# Substitutions in an antibody Fv designed against a sugar-phosphate isomerase

The target was an RpiB/LacA/LacB family sugar-phosphate isomerase from Pseudomonadota: MSIIALAADHRGFALKKELLDYVRQLGFMPLDLGTNTTGRVDSQDYAVAAAKALKDGKAEKAIIICGSGNGIAMAANRFPHVRAAVCAHVTAARRAREHNDANMLSLGADFLGIEVIKECVEAFLKTDFQGGRYADRVARLTALDPKKL

The starting Fv, with heavy (HC) and light (LC) chains each numbered sequentially, was: VH: EVQLQESGPSLVKPSQTLSLTCSVTGDSVSRNGWSWIRKFPGNKLEYMGYIDNSGDTDYHPSLKSRISITRDTSKNQHYLQLSSVTTEDTATYYCANLGLAYWGEGTLVTVSA VL: DIVLTQSPATLSVTPGDSVSLSCRASQSVISVLHWYQQKSHESPRLLIKYANFLESGIPSRFSGSGSGTDFTLSINSVETEDFGMYFCQQDLYDPATFGGGTKLEIK

All structures and binding outcomes here were predicted by computer, and none was measured.

## Around the target's Leu31, Lys55 and Lys58

The starting Fv served as the first template. LC F53W enlarged a CDR-L2 phenylalanine that lay against the target's strand residues Ile3, Met29 and Leu31. Think of this substitution as a large downgrade to predicted binding. No reliable binding pose emerged, perhaps because this hydrophobic patch could not accommodate the larger indole.

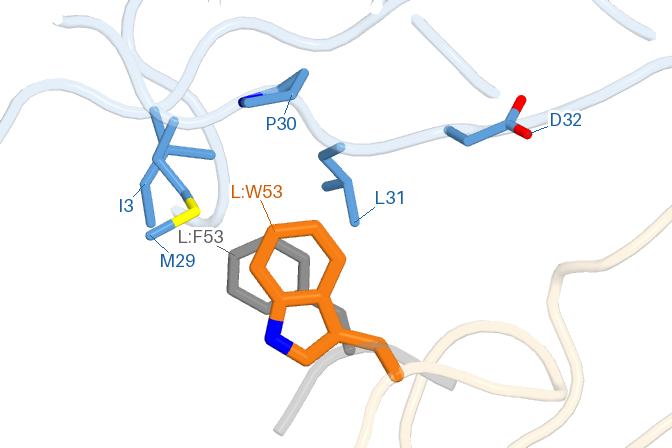
LC F53W is shown near target Ile3, Met29 and Leu31, with the old side chain gray, the new one orange and target residues blue. Only one of the repeated predictions is pictured each time, with dashes for its possible hydrogen bonds; the text counts only contacts that most of the models share.

HC Y50E + LC D91W changed two polar contacts. HC Tyr50 had hydrogen-bonded to target Lys55, while LC Asp91 had made a backbone hydrogen bond with target Lys52 and a salt bridge with Lys58, close to the like-charged Asp56. As a result of the pair, much predicted affinity was lost. The Fv could not be placed with confidence, and either substitution could have been responsible.

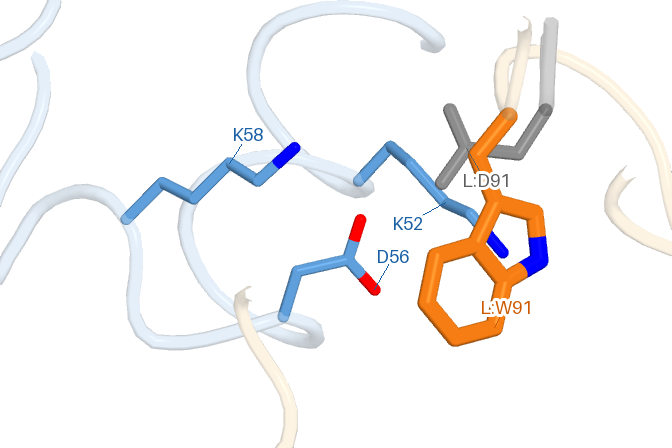
LC D91W is shown with target Lys52, Asp56 and Lys58.

LC S31W + H34Q replaced a CDR-L1 serine that grazed target Leu33 and a histidine that rested on target Lys58. Benchmarked against the template, this design ranked far lower for predicted binding. Its pose was uncertain. Crowding by tryptophan and loss of the histidine's packing were both plausible causes.

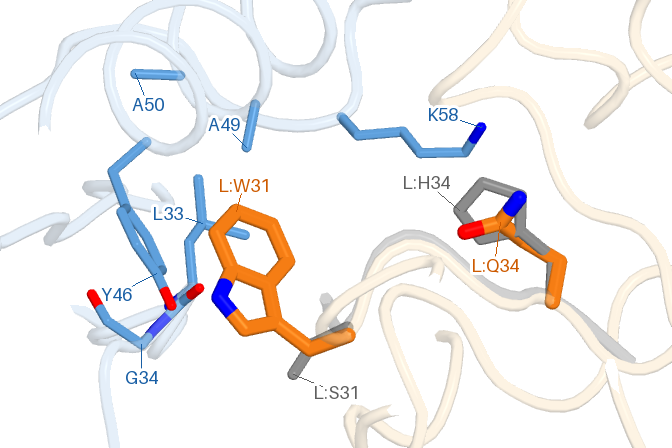
LC S31W + H34Q is overlaid on the template's pose, near target Leu33, Tyr46 and Lys58.

HC Y50S + N97G + L98F altered two partners of target Lys55, the hydrogen-bonding HC Tyr50 and the packing HC Leu98, along with HC Asn97, which had no steady contact. The trio amounted to a large downgrade in modelled binding, without a dependable pose. Serine was probably too short to reach the lysine, and glycine may have loosened CDR-H3.

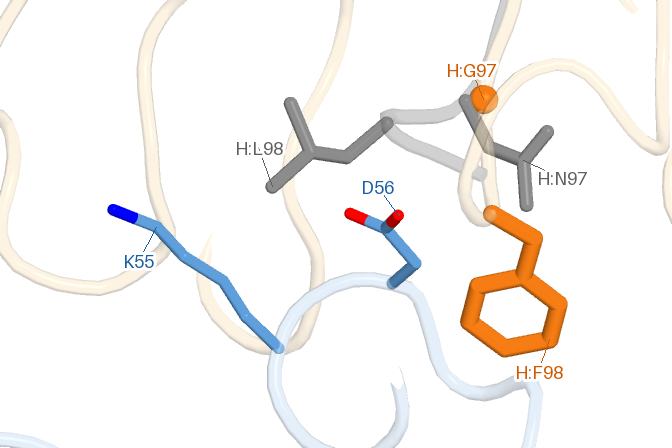
HC N97G + L98F is overlaid on the template's pose, beside target Lys55 and Asp56.

HC L98I + LC F53W + LC L92E changed residues that touched, respectively, target Lys55, the hydrophobic strand patch and the helix residue Val48. With these substitutions, predicted affinity fell sharply, and no convincing complex formed. LC F53W had already been damaging alone, so this design revealed little about the other two.

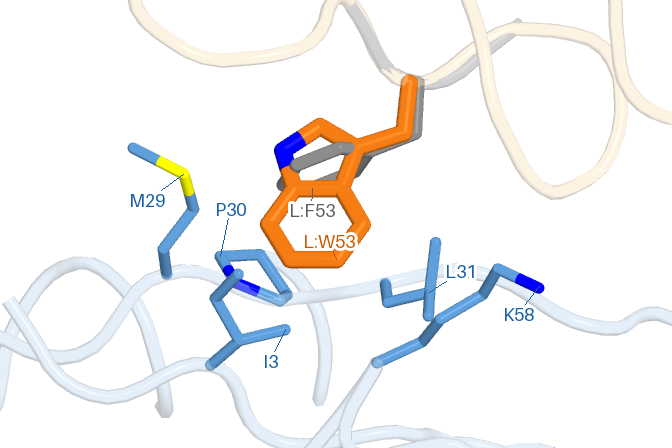
LC F53W is overlaid on the template's pose, near target Ile3, Met29, Leu31 and Lys58.

## CDR-L2 and the neighbouring loops

LC Y50L + F53V removed two aromatic rings. LC Phe53 had covered the strand patch, while LC Tyr50 had nestled among target Leu31, Leu33, Ala53 and Lys58 and hydrogen-bonded to the Ala53 backbone. Against the template, the design ranked far lower for computed binding and had no trustworthy pose. The smaller side chains remained hydrophobic, but they probably covered less surface, and neither could supply that hydrogen bond.

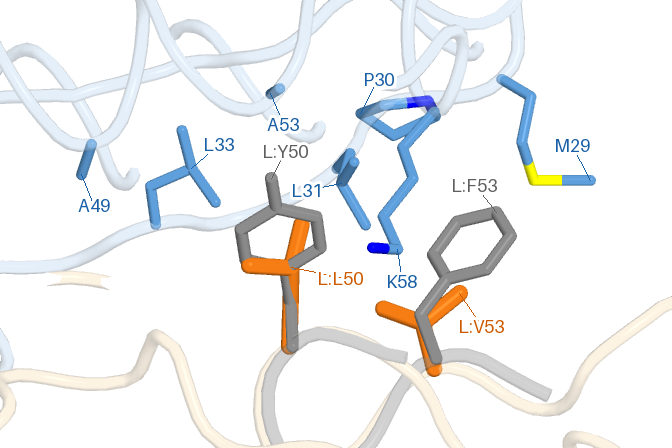
LC Y50L + F53V is shown with target Met29, Leu31, Leu33, Ala53 and Lys58.

HC G99I + LC F53Y put a branched side chain where glycine had brushed target Asp56 and Lys58, and added a hydroxyl to the ring on the strand patch. Think of the pair as a severe downgrade to expected binding. The pose was unresolved. Isoleucine may have lacked room, or the hydroxyl may have been costly to bury.

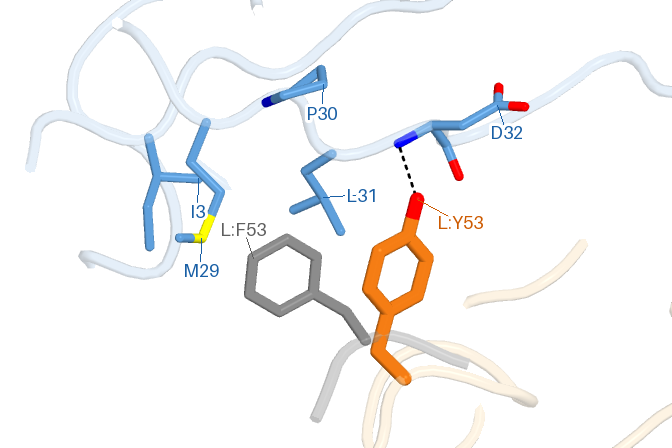
LC F53Y is shown with target Ile3, Met29 and Leu31.

LC Y50H + D91S replaced the tyrosine bonded to the target's Ala53 backbone and the aspartate paired with its Lys58. As a result, a great deal of predicted affinity was lost, and the Fv found no clear position. Shortening both side chains plausibly weakened the contacts around that lysine.

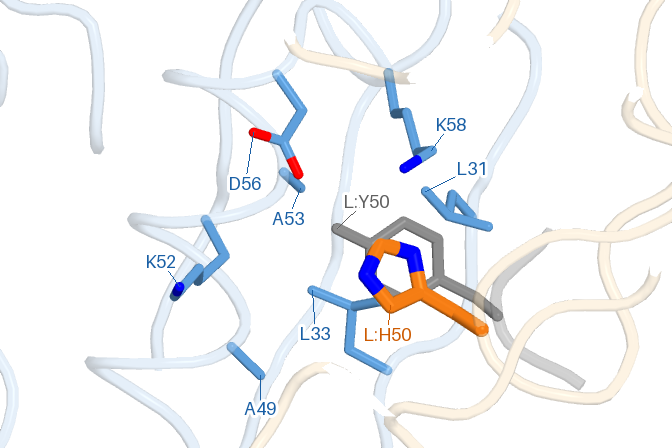
LC Y50H is overlaid on the template's pose, among target Leu31, Leu33, Ala53 and Lys58.

HC N97P changed a CDR-H3 asparagine with no lasting target contact. Compared with the template, it ranked lower for predicted binding, though less drastically than the earlier designs. No secure pose emerged, and direct contacts did not explain the loss. Proline restricts the backbone and may have reshaped the loop.

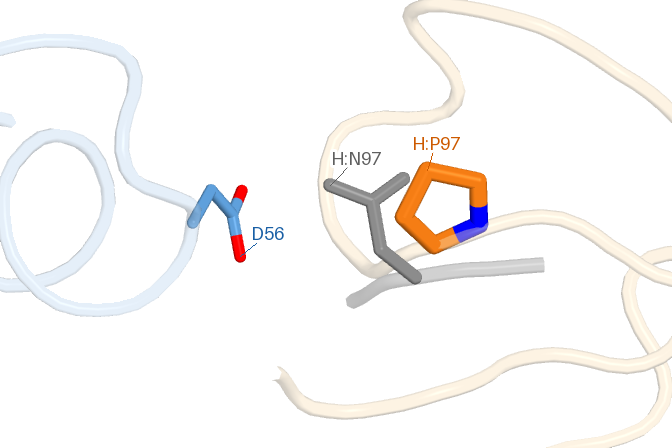
HC N97P is shown with target Asp56.

LC H34Y + Y50W + L92F enlarged the histidine on target Lys58, the tyrosine between target Leu31 and Ala53, and the leucine on target Val48. Together they were a large downgrade to modelled binding and left the pose in doubt. The combined bulk may have been excessive, but no single ring could be blamed. The starting Fv remained the template.

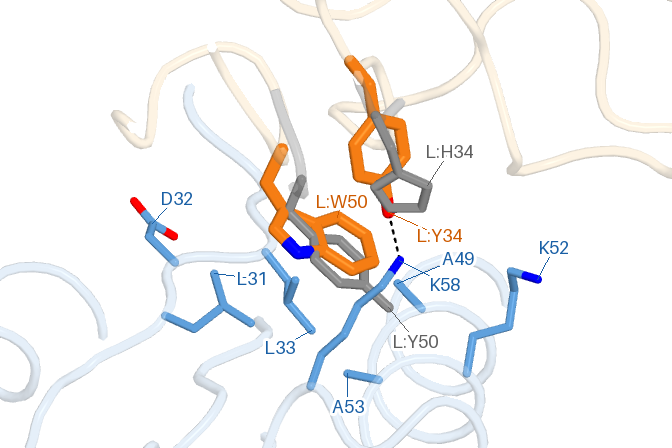
LC H34Y + Y50W is shown with target Leu31, Leu33, Ala53 and Lys58.

## Along the target from Asp45 to Lys58

LC Y93R replaced a CDR-L3 tyrosine that only skimmed target Asp45. As a result of this substitution, predicted affinity was gained. LC Arg93 formed a salt bridge with Asp45, and elsewhere HC Tyr50 gained packing against target Lys55. A long, positive side chain probably turned a marginal contact into a useful charge pair. This design became the template.

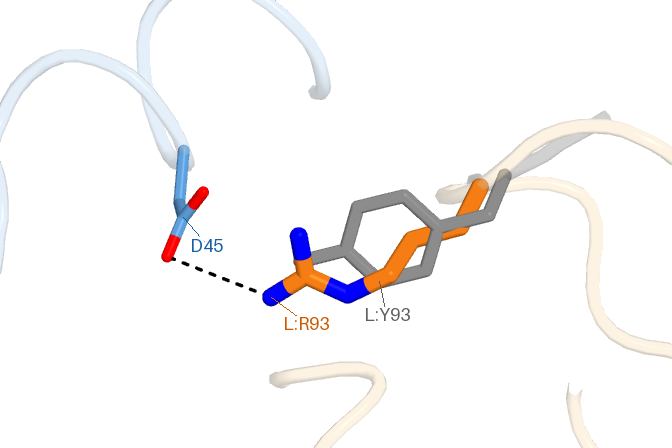
LC Y93R is shown with target Asp45.

LC D91L removed an aspartate that, in the new template, retained its backbone hydrogen bond with target Lys52 and still sat near target Asp56. Benchmarked against that template, the design ranked far lower for predicted binding and lacked a credible pose. Any relief of charge repulsion was apparently outweighed, perhaps by the cost of putting leucine among charged groups.

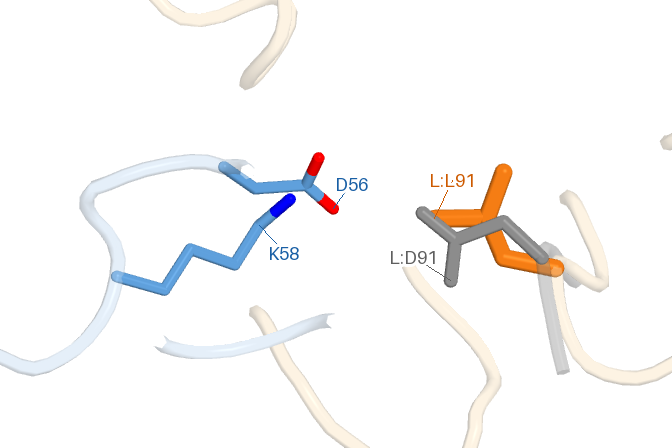
LC D91L is overlaid on the template's pose, near target Asp56 and Lys58.

HC G99R replaced a glycine whose backbone now hydrogen-bonded to target Lys58. Think of it as a major downgrade to computed binding, with no reliable pose. Although target Asp56 offered an opposite charge nearby, this result and the earlier isoleucine design suggested that the site needed glycine's small size or backbone freedom.

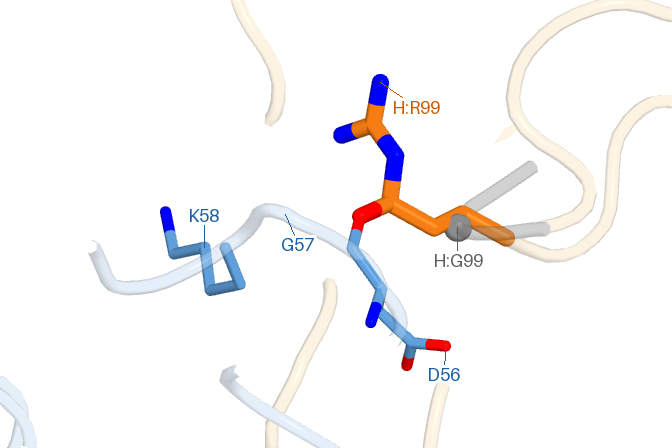
HC G99R is shown with target Asp56, Gly57 and Lys58.

LC I30W enlarged a CDR-L1 isoleucine that leaned on the target's helix at Asp45 and Tyr46. Predicted affinity dropped steeply as a result, and the complex could not be modelled confidently. The compact isoleucine probably fitted against the helix in a way that an indole could not.

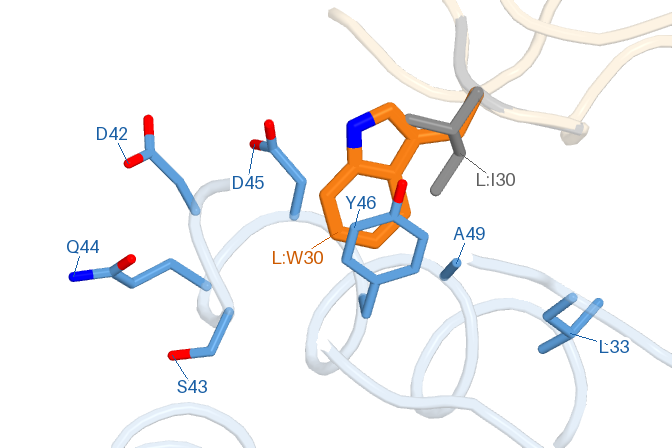
LC I30W is overlaid on the template's pose, near target Asp45, Tyr46 and Ala49.

## CDR-H3 and the light-chain loops beside the helix

HC L98W + LC S31K replaced the leucine against target Lys55 and the serine at the edge of target Leu33. Set against the template, this design ranked higher for predicted binding, and both substitutions were carried forward. HC Trp98 spread across target Lys52, Lys55 and Asp56. LC Lys31 lay along target Asp32 and Leu33 and hydrogen-bonded to the Asp32 backbone.

Other contacts shifted too. Target Asp56 gained a salt bridge from LC Lys49 and a hydrogen bond from LC Tyr50, and LC Ile30 reached target Ala49. Target Lys55 lost its salt bridge with HC Asp52 and its packing with HC Tyr50, while HC Gly99 lost its bond to target Lys58. An indole suits the aliphatic stems of lysines, and a flexible lysine can reach an exposed backbone carbonyl, so either substitution could have contributed.

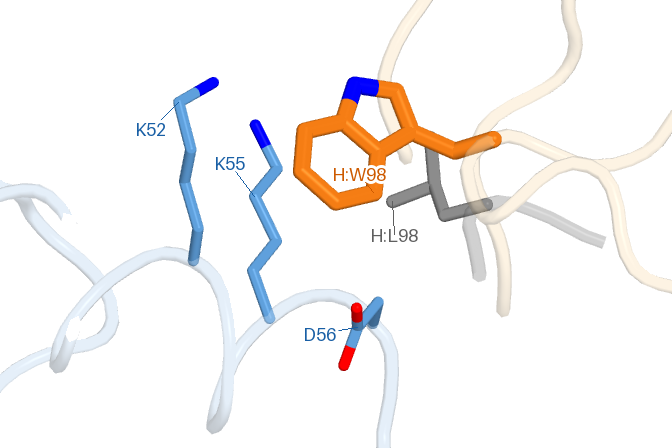
HC L98W is shown with target Lys52, Lys55 and Asp56.

HC W98K + LC V32R + LC L92R placed positive charges where tryptophan had covered target Lys52, Lys55 and Asp56, valine had touched target Ala49, and leucine had touched target Val48. The set was a large downgrade to expected binding and gave no firm pose. It probably sacrificed hydrophobic packing while bringing like charges toward the helix's lysines.

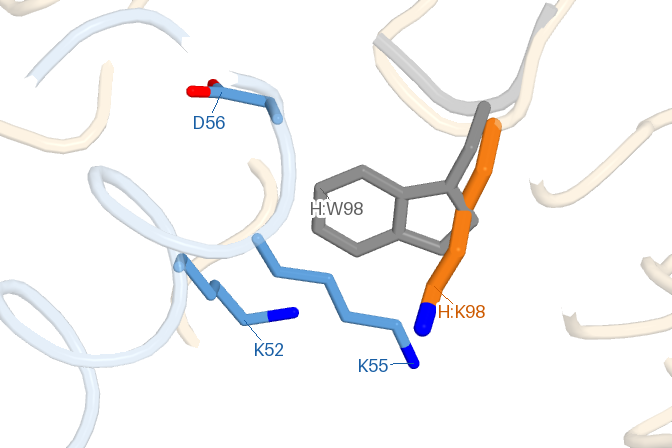
HC W98K is overlaid on the template's pose, beside target Lys52, Lys55 and Asp56.

HC S54K + LC L92F + LC D94E changed the leucine on target Val48 and two residues without steady contacts in the template, although LC Asp94 had paired with target Lys52 in the starting Fv. As a result of the three, predicted affinity was gained, and all were kept. LC Phe92 covered target Asp45 as well as Val48, HC Lys54 just reached target Thr142, and LC Glu94 made no lasting contact. LC Ile30 lost its contact with target Ala49. Broader packing by phenylalanine was a plausible contributor, but it was never tested alone and had also appeared in an unfavorable combination.

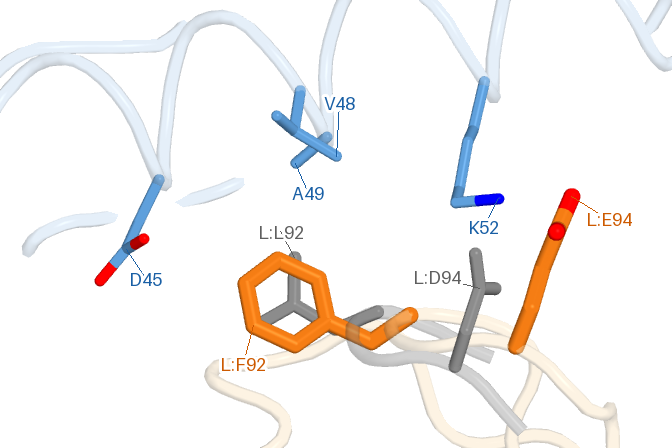
LC L92F + D94E is shown with target Asp45, Val48, Ala49 and Lys52.

## The whole interface

That design was the best overall and ranked far above the start for predicted binding. It carried HC S54K + L98W and LC S31K + L92F + Y93R + D94E, and its complex was modelled with confidence.

Its sequence was: VH: EVQLQESGPSLVKPSQTLSLTCSVTGDSVSRNGWSWIRKFPGNKLEYMGYIDNKGDTDYHPSLKSRISITRDTSKNQHYLQLSSVTTEDTATYYCANWGLAYWGEGTLVTVSA VL: DIVLTQSPATLSVTPGDSVSLSCRASQSVIKVLHWYQQKSHESPRLLIKYANFLESGIPSRFSGSGSGTDFTLSINSVETEDFGMYFCQQDFREPATFGGGTKLEIK

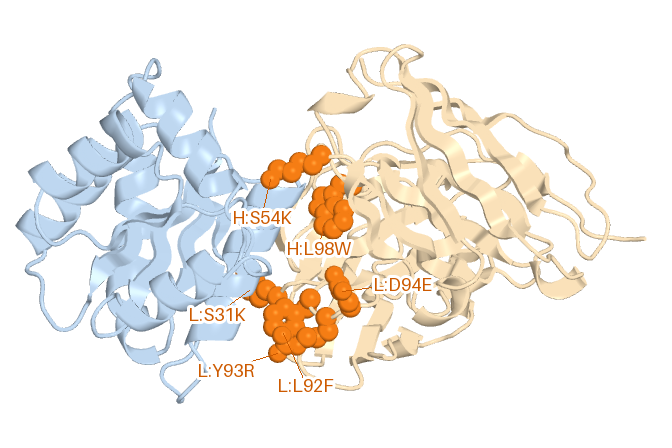
The final complex is shown with the target pale blue, the binder pale orange and the side chains that differ from the start as orange spheres.

The predictions favored an aromatic core in CDR-L2, with LC Phe53 on the target's Ile3, Met29 and Leu31, and LC Tyr50 packing nearby while hydrogen-bonding to target Ala53 and Asp56. Along the target's helix, they favored compact hydrophobic side chains at LC 30 and 32 and, in the combinations tested, broad rings at LC 92 and HC 98.

Around this packing, the favored design matched the target's charges: LC Arg93 to Asp45, LC Lys49 to Asp56 and LC Glu55 to Lys58. LC Y93R was the only substitution that improved predicted binding when tested alone. Hydrogen bonds also linked HC Tyr50 to target Lys55, LC Lys31 to the target's Asp32 backbone, and the LC Asp91 backbone to target Lys52.

The predictions most clearly disfavored tryptophan at LC 30 or 53, leucine at LC 91, proline at HC 97 and arginine at HC 99. On the weaker evidence of combined substitutions, they also argued against replacing either chain's Tyr50 or putting charges in place of the hydrophobic residues facing the helix.